Editing a minibinder against bacteriophage lambda head decoration protein D

Target, head decoration protein D from Hyphomicrobiales (possibly a single domain): MTVFKDGPRTAEYLISEAGGHRSRETGALAAGIVGELPPGSVLGKVTVGGAFKLYNPTANDGSEVVARILFEGGGAGDVRTMTARDSEVKASKLTWFAGATANQIATGVAALAALGIIVR

Starting binder, 72 residues: MSDKEFEELLKSGKMSSDEYDRFVEEKLAKLSGKARERFFRRAVNAFKEIRKNRKKMSDEDIARLVRELLAD

A model of the two together, with the target as the first chain:
């Protein structure tokens, strides 16, 4: 089989989730995002304004706390569906912040588990 | 950061995504309701315009976009 585009697709990271959309929430992506974040991006929530951007444990604006996984690709200002809880996800389909170390990813995976999002 | 510092960072091309978000969040904290929504939408569009077109924009073009962003 030939694959012409090999980037992440909507919901590709998702193995399972609780029914009735109880596991998903919507949110707005931050204004300063450049380009598009792919599905599977691990996001934090900015405390002021409540927008979402790529999780970064070195931040101090609230996005240093894992909050969501981006369900569908989007850019600055887009309102998007996000996994918030009670799901199983594929480790290989998640996108972490640039330069994330193995230890930082392990910490992020533990944070996802605390939300009820199990990384397999 | 002050409005003047914000404009100068945009003109220089040195504004990072995080710096832009910080400025936006500072303004949003002072707004509510529809004014907050309008400002957020304008802020989204302004940064996209600058990132897309920076090489073709004069300092005066940047100043105009900042004025429009910060207008009431």
């Amino acid at each position: 089989m030939t694959v012409f585009k090999d980037g992440p697709r909507t919901a590709e990271y998702l193995i399972s989730e609780a029914g009735g959309h109880r596991s998903r929430e919507t949110g707005a992506l931050a204004a300063g995002i450049v380009g598009e974040l792919p599905p599977g991006s691990v996001l934090g929530k900015v405390t002021v304004g409540g927008a979402f951007k790529l999780y970064n444990p070195t931040a101090n604006d609230g996005s240093e706390v894992v909050a969501r996984i981006l369900f569908e690709g989007g850019g600055a200002g887009d309102v998007r569906t996000m996994t918030a809880r009670d799901s199983e996800v594929k480790a290989s389909k998640l996108t972490w912040f640039a330069g994330a170390t193995a230890n930082q990813i392990a910490t992020g995976v533990a944070a996802l588990a605390a939300l009820g999002i199990i990384v397999r | 950061m002050s409005d003047k510092e914000f404009e100068e960072l945009l003109k220089s091309g040195k504004m990072s995504s995080d710096e832009y978000d910080r400025f936006v969040e500072e303004k949003l904290a002072k707004l509510s309701g529809k004014a907050r929504e309008r400002f957020f939408r304008r802020a989204v569009n302004a940064f996209k315009e600058i990132r897309k077109n920076r090489k073709k924009m004069s300092d005066e073009d940047i100043a105009r976009l900042v004025r429009e962003l910060l207008a009431d």

The site centres on a target loop, A30 to V34, whose small A31 and G32 leave the backbone accessible. Around it lie the target's nonpolar V46 and V48, its charged K53 and D61, and its A76 to D78 stretch. The binder meets this surface with helices 2 and 3. All structures and outcomes here are computed, and none has been tested in the lab.

1. The first design makes the binder edits K4→E, E25→M and E37→R. E25, on helix 2, lies against target V46 and V48, while K4 (helix 1) and E37 (helix 3) have no lasting contact. The result is a large predicted loss, with no reliable placement on the target. Methionine seems a reasonable neighbour for two valines, so the contacts don't explain this.

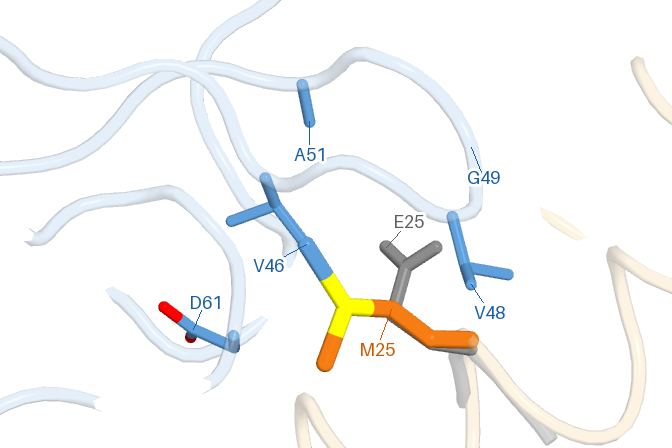
E25→M near target V46, V48 and D61, with the old side chain gray, the new one orange and target residues blue. Dashes in these pictures mark polar contacts in a single prediction; some don't hold up in repeat predictions, and the text doesn't count them.

2. Again from the start come A29→R, V44→K and R51→M. A29 grazes target V48, V44 rests on target A31, A76 and G77, and R51 leans on target V34. By the model, this design is far less likely to bind, and its position is uncertain. Burying a lysine charge where valine sat is a plausible cost.

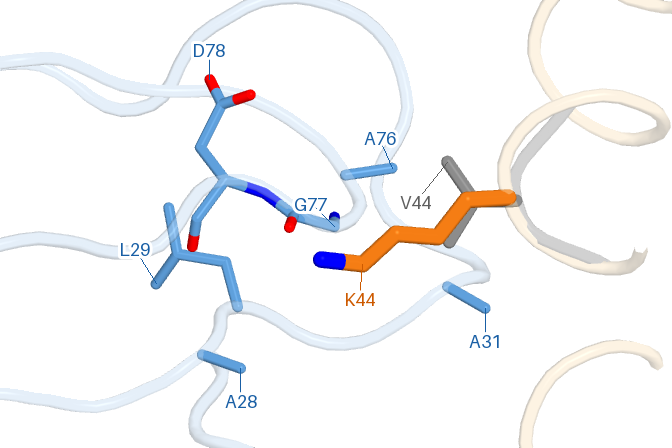
V44→K, overlaid on the earlier pose, beside target A31, A76 and G77.

3. D18→Y, E25→Q and A29→F all fall on helix 2. D18 forms a salt bridge with target K53, while E25 and A29 face the target's valine patch. The design is much inferior by the score. No convincing complex emerges, perhaps partly because tyrosine cannot replace the charge that pairs with the lysine.

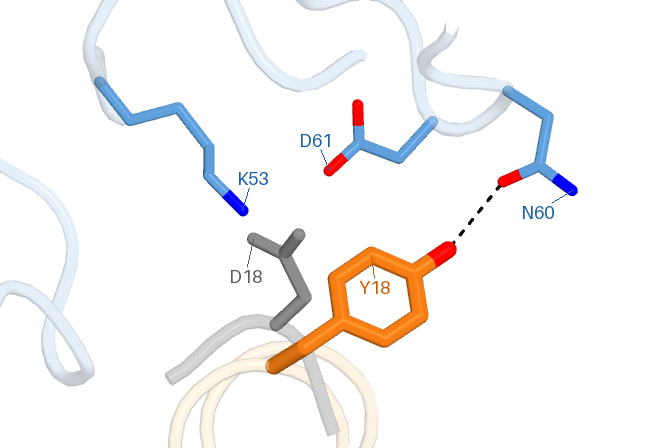
D18→Y with target K53, N60 and D61.

4. Next are S17→D, Y20→P, V24→G and E25→K. S17 hydrogen bonds to the backbone of target G32, Y20 covers target A31 and G32, V24 brushes that alanine, and E25 meets the valines. A large predicted loss follows, without a settled binding mode. Proline and glycine both tend to destabilize helices, so helix 2 itself may suffer.

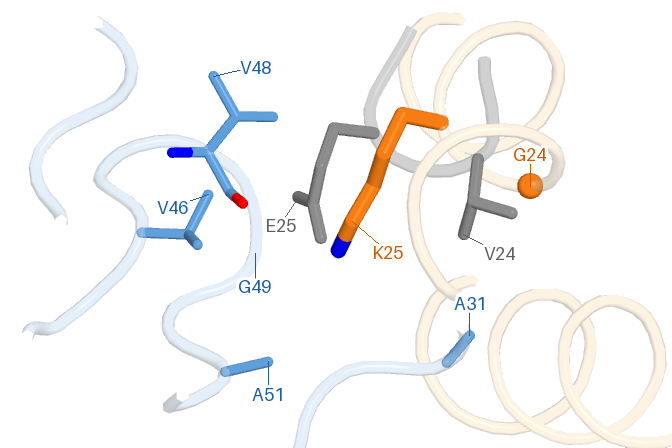
E25→K and V24→G, overlaid on the earlier pose, near target A31, V46 and V48.

5. This design combines E25→M, at the valine patch, with F40→L and R51→K on helix 3. F40 sits against target A31 and G77, and R51 against target V34. The model finds binding much less likely and cannot place the binder with confidence. Leucine may cover that surface less well than a flat ring, though its effect is not isolated.

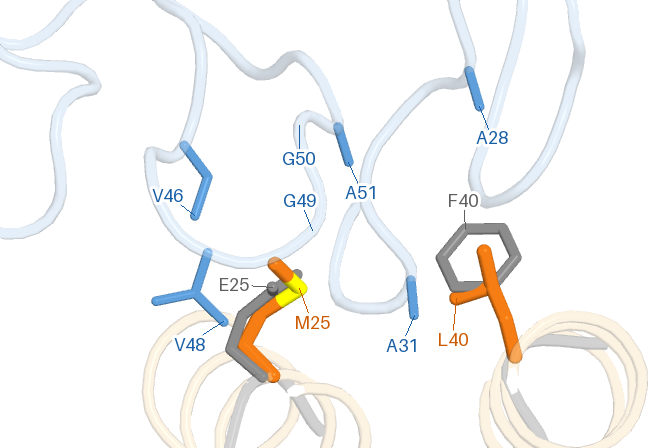
E25→M and F40→L, overlaid on the earlier pose, with target A31, V46 and V48.

6. S17→F, F40→E and R51→K replace residues touching target G32, the A31/G77 pair and V34, respectively. By the score, the result is far inferior to the running best, and it has no dependable pose. Phenylalanine lacks serine's hydrogen bonding hydroxyl, and glutamate brings charge to a nonpolar contact. Either could hurt.

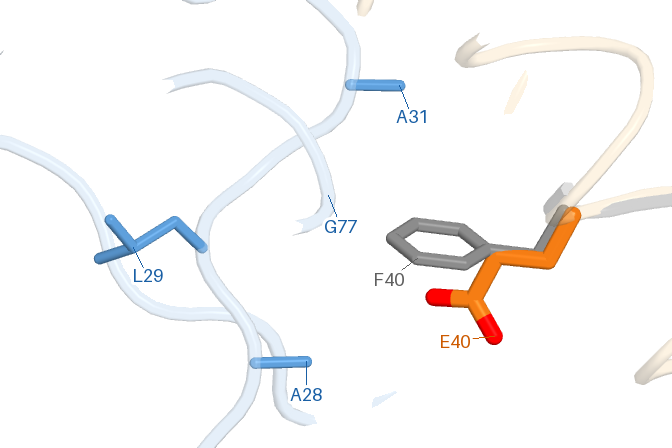
F40→E, overlaid on the earlier pose, near target A28, A31 and G77.

7. The edits here are Y20→F, V24→A, A29→L and F40→Y. Y20 and F40 both lie on target A31, while V24 and A29 only skim target A31 and V48, respectively. The predicted loss is large, and the binder's placement is unresolved. These are fairly conservative changes, and the contacts point to no single cause.

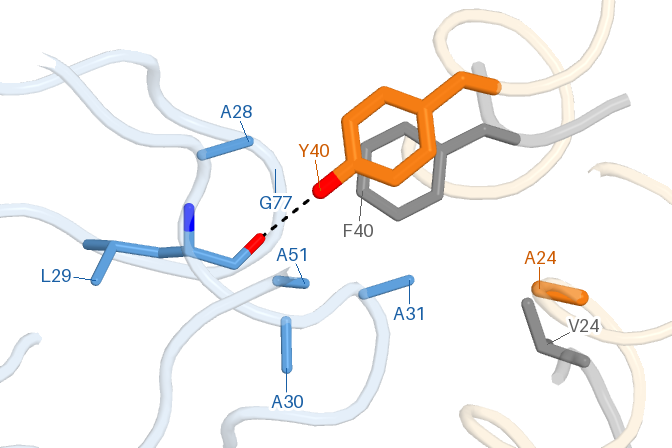
F40→Y and V24→A around target A28, A31 and G77.

8. V24→F and E25→Q come with F47→Y and R51→A. The first pair faces target A31 and the valines, F47 rests on target G32, and R51 on target V34. Binding becomes far less likely, by the model, with no clear interface to inspect. A ring at binder position 24 might crowd the target loop, while alanine at 51 has little reach.

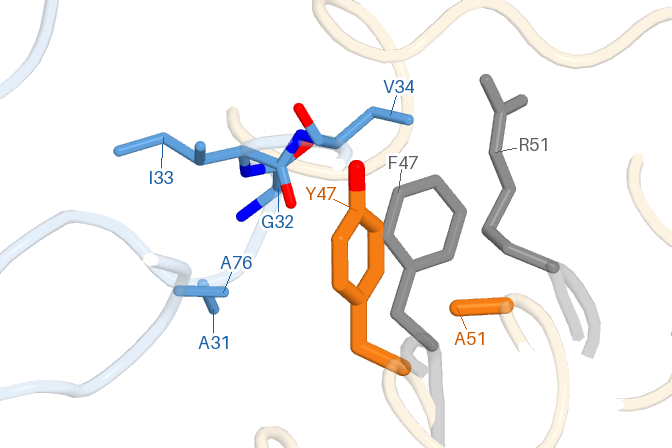
F47→Y and R51→A, overlaid on the earlier pose, by target G32, I33 and V34.

9. Now take Y20→A, D21→S, E25→K and K48→E. Y20 and E25 cover the target loop and valines. D21 hydrogen bonds to the backbone of target A31 and G32 and pairs with target K53, and K48 hydrogen bonds to the backbone of target A76. This brings a heavy predicted loss and no trustworthy pose. Disturbing several polar contacts while removing a ring probably leaves too little to orient the binder.

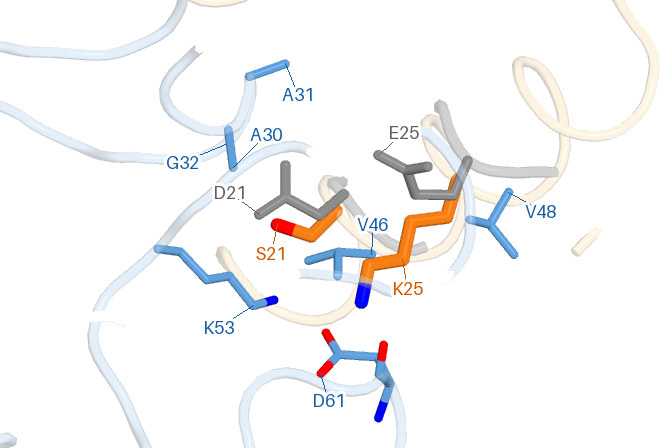
D21→S and E25→K, overlaid on the earlier pose, with target A31, G32, V46 and K53.

10. Y20→M, D21→W and V44→L alter three residues that converge on target A31. The design proves greatly inferior by the score, and the model settles on no arrangement. One suspect is the tryptophan, which is bulky and cannot accept backbone hydrogen bonds as aspartate does.

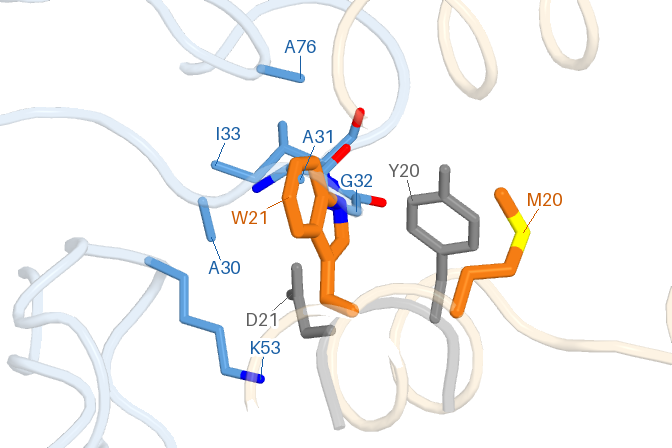
D21→W and Y20→M, overlaid on the earlier pose, near target A31, G32 and K53.

11. S17→Q, D21→I, A29→N and K48→V are tried together. S17, D21 and K48 all hydrogen bond to target backbone, and A29 lightly meets target V48. The model rates this design far less likely to bind, leaving its pose in doubt. Isoleucine and valine side chains form no hydrogen bonds, which may account for the drop.

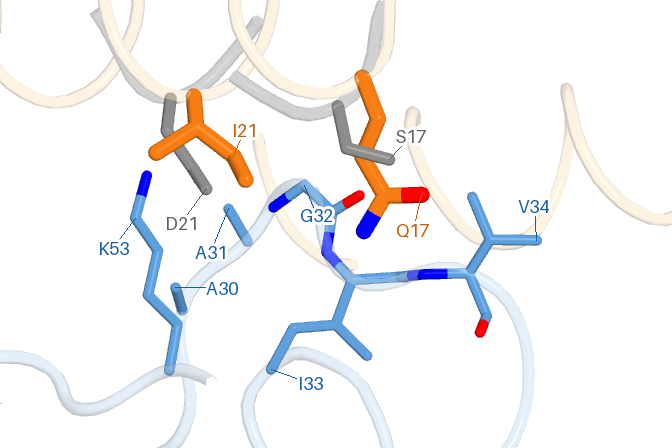
D21→I and S17→Q, overlaid on the earlier pose, beside target A31, G32 and K53.

12. With D21→Q, E25→M and R51→P, the old residues touch the target's loop backbone and K53, its valine patch, and its V34, respectively. The outcome is a steep predicted loss with no credible complex. Glutamine gives up the salt bridge and proline may distort helix 3, so there are at least two possible causes.

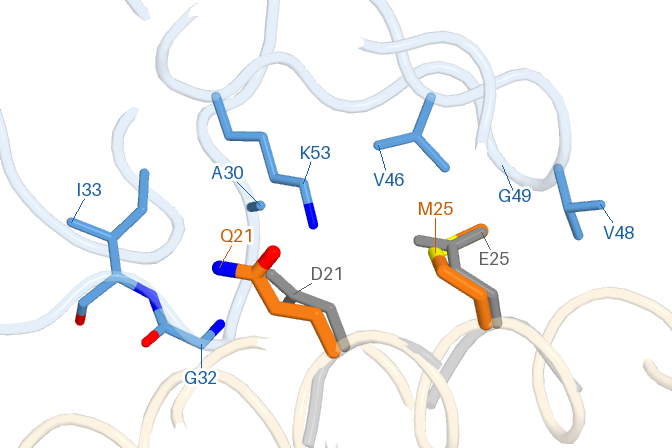
D21→Q and E25→M, overlaid on the earlier pose, with target G32, V46, V48 and K53.

13. Y20→W, D21→W and E25→W change the face of helix 2 that spans target A31, G32, K53, V46 and V48. The design is far inferior by the score, so the start remains the running best. No firm placement is found, possibly because three indole rings are too bulky for so close an approach.

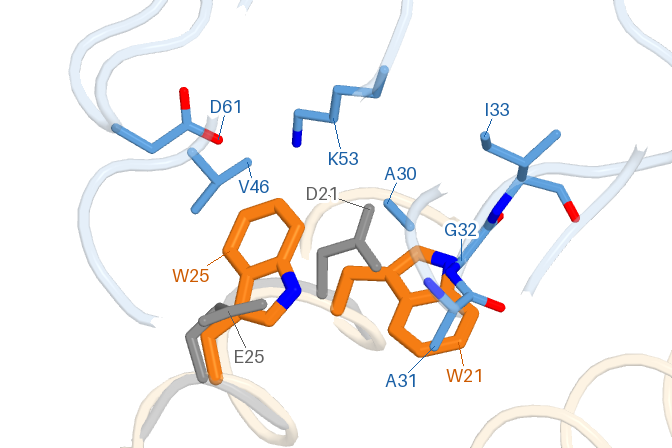
D21→W and E25→W, overlaid on the earlier pose, near target A31, V46, K53 and D61.

14. This design carries E25→M, L31→R, E37→R and R51→L. E25 touches target V46 and V48, and R51 touches target V34, while L31, in a binder loop, and E37 have no lasting contact. It gives a large predicted gain and becomes the running best, with all four edits carried forward. M25 keeps both valines and also reaches target D61, L51 still meets target V34, and neither new arginine holds a contact. Methionine plausibly suits a nonpolar patch beside an aspartate better than glutamate does. Yet design 1 also has M25 and R37 and fares badly, so the difference lies in L31→R, R51→L, keeping K4, or some combination.

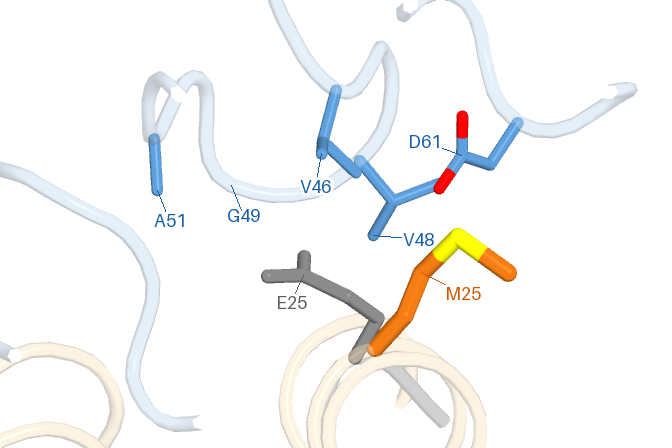
E25→M among target V46, V48 and D61.

15. On that new background come R22→E, S32→K and L51→R. R22 hydrogen bonds to target N60, the binder's loop residue S32 has no regular partner, and L51 lies on target V34. By the model this is less likely to bind, and the edits are dropped. E22 loses the contact, K32 makes none, and R51 retains target V34. The missing hydrogen bond, or a new negative charge in the vicinity of target D61, could be responsible.

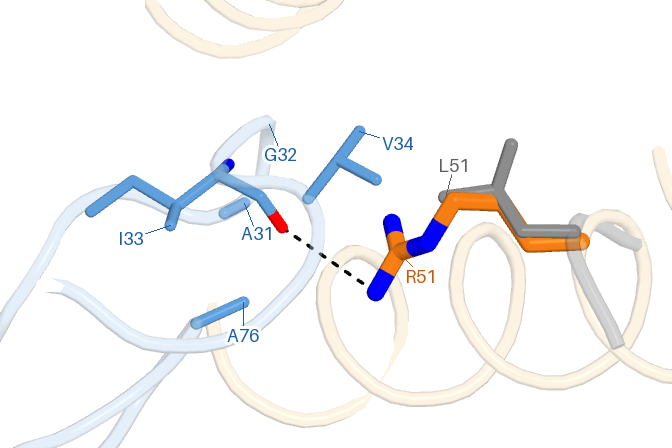
L51→R beside target G32, I33 and V34.

16. K4→E, F47→I and L51→R are also applied to design 14. K4 has no steady partner, F47 rests on target G32, and L51 on target V34. The design is superior by the score and takes over as the running best. R51 now hydrogen bonds to the backbone of target G32 and I33 while keeping V34. I47 only grazes target A31, E4 makes no lasting contact, and the binder's unedited K48 gains a salt bridge with target D78. The smaller residue at 47 may let arginine reach the backbone, since R51 lacks those bonds alongside F47 in the start and in design 15. No edit is tested alone, however.

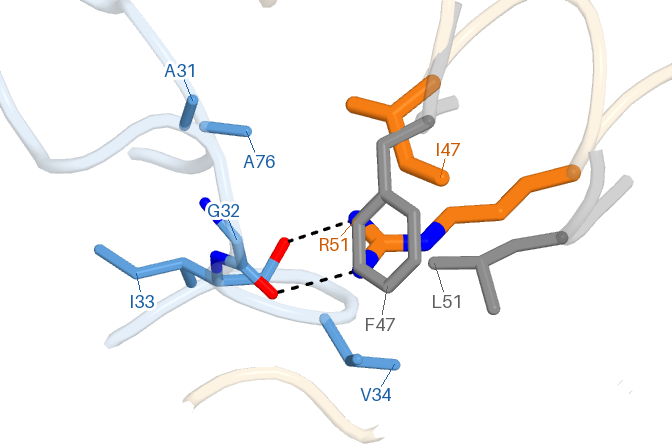
L51→R and F47→I with target A31, G32, I33 and V34.

Design 16 is the best overall, far more likely to bind than the start by the model, and its predicted interface is confident. It carries K4→E, E25→M, L31→R, E37→R and F47→I, with position 51 back at arginine.

Final binder: MSDEEFEELLKSGKMSSDEYDRFVMEKLAKRSGKARRRFFRRAVNAIKEIRKNRKKMSDEDIARLVRELLAD

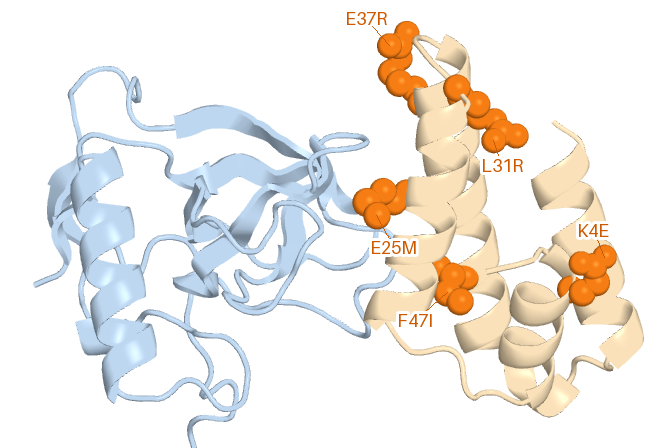
The final complex, with the target pale blue, the binder pale orange and side chains that differ from the start as orange spheres.

The predictions favor a binder that hydrogen bonds to this target's exposed backbone and packs closely around it. On helix 2, that means S17 and D21 at the target's A31/G32 loop, Y20 over that loop, D18 and D21 paired with target K53, and a flexible, nonpolar M25 on target V46 and V48. On helix 3, F40 and V44 cover target A31 and G77. The long, basic K48 reaches target A76 and D78, and R51, with isoleucine nearby at 47, reaches the backbone of target G32 and I33.

The predictions disfavor designs that replace binder D21 or Y20, put charge at 40 or 44, or add proline to the contact helices, although each warning rests on grouped edits. They also favor judging edits in context: the final binder differs from the poorly rated design 1 only by L31→R and F47→I, and neither new side chain makes much contact with the target.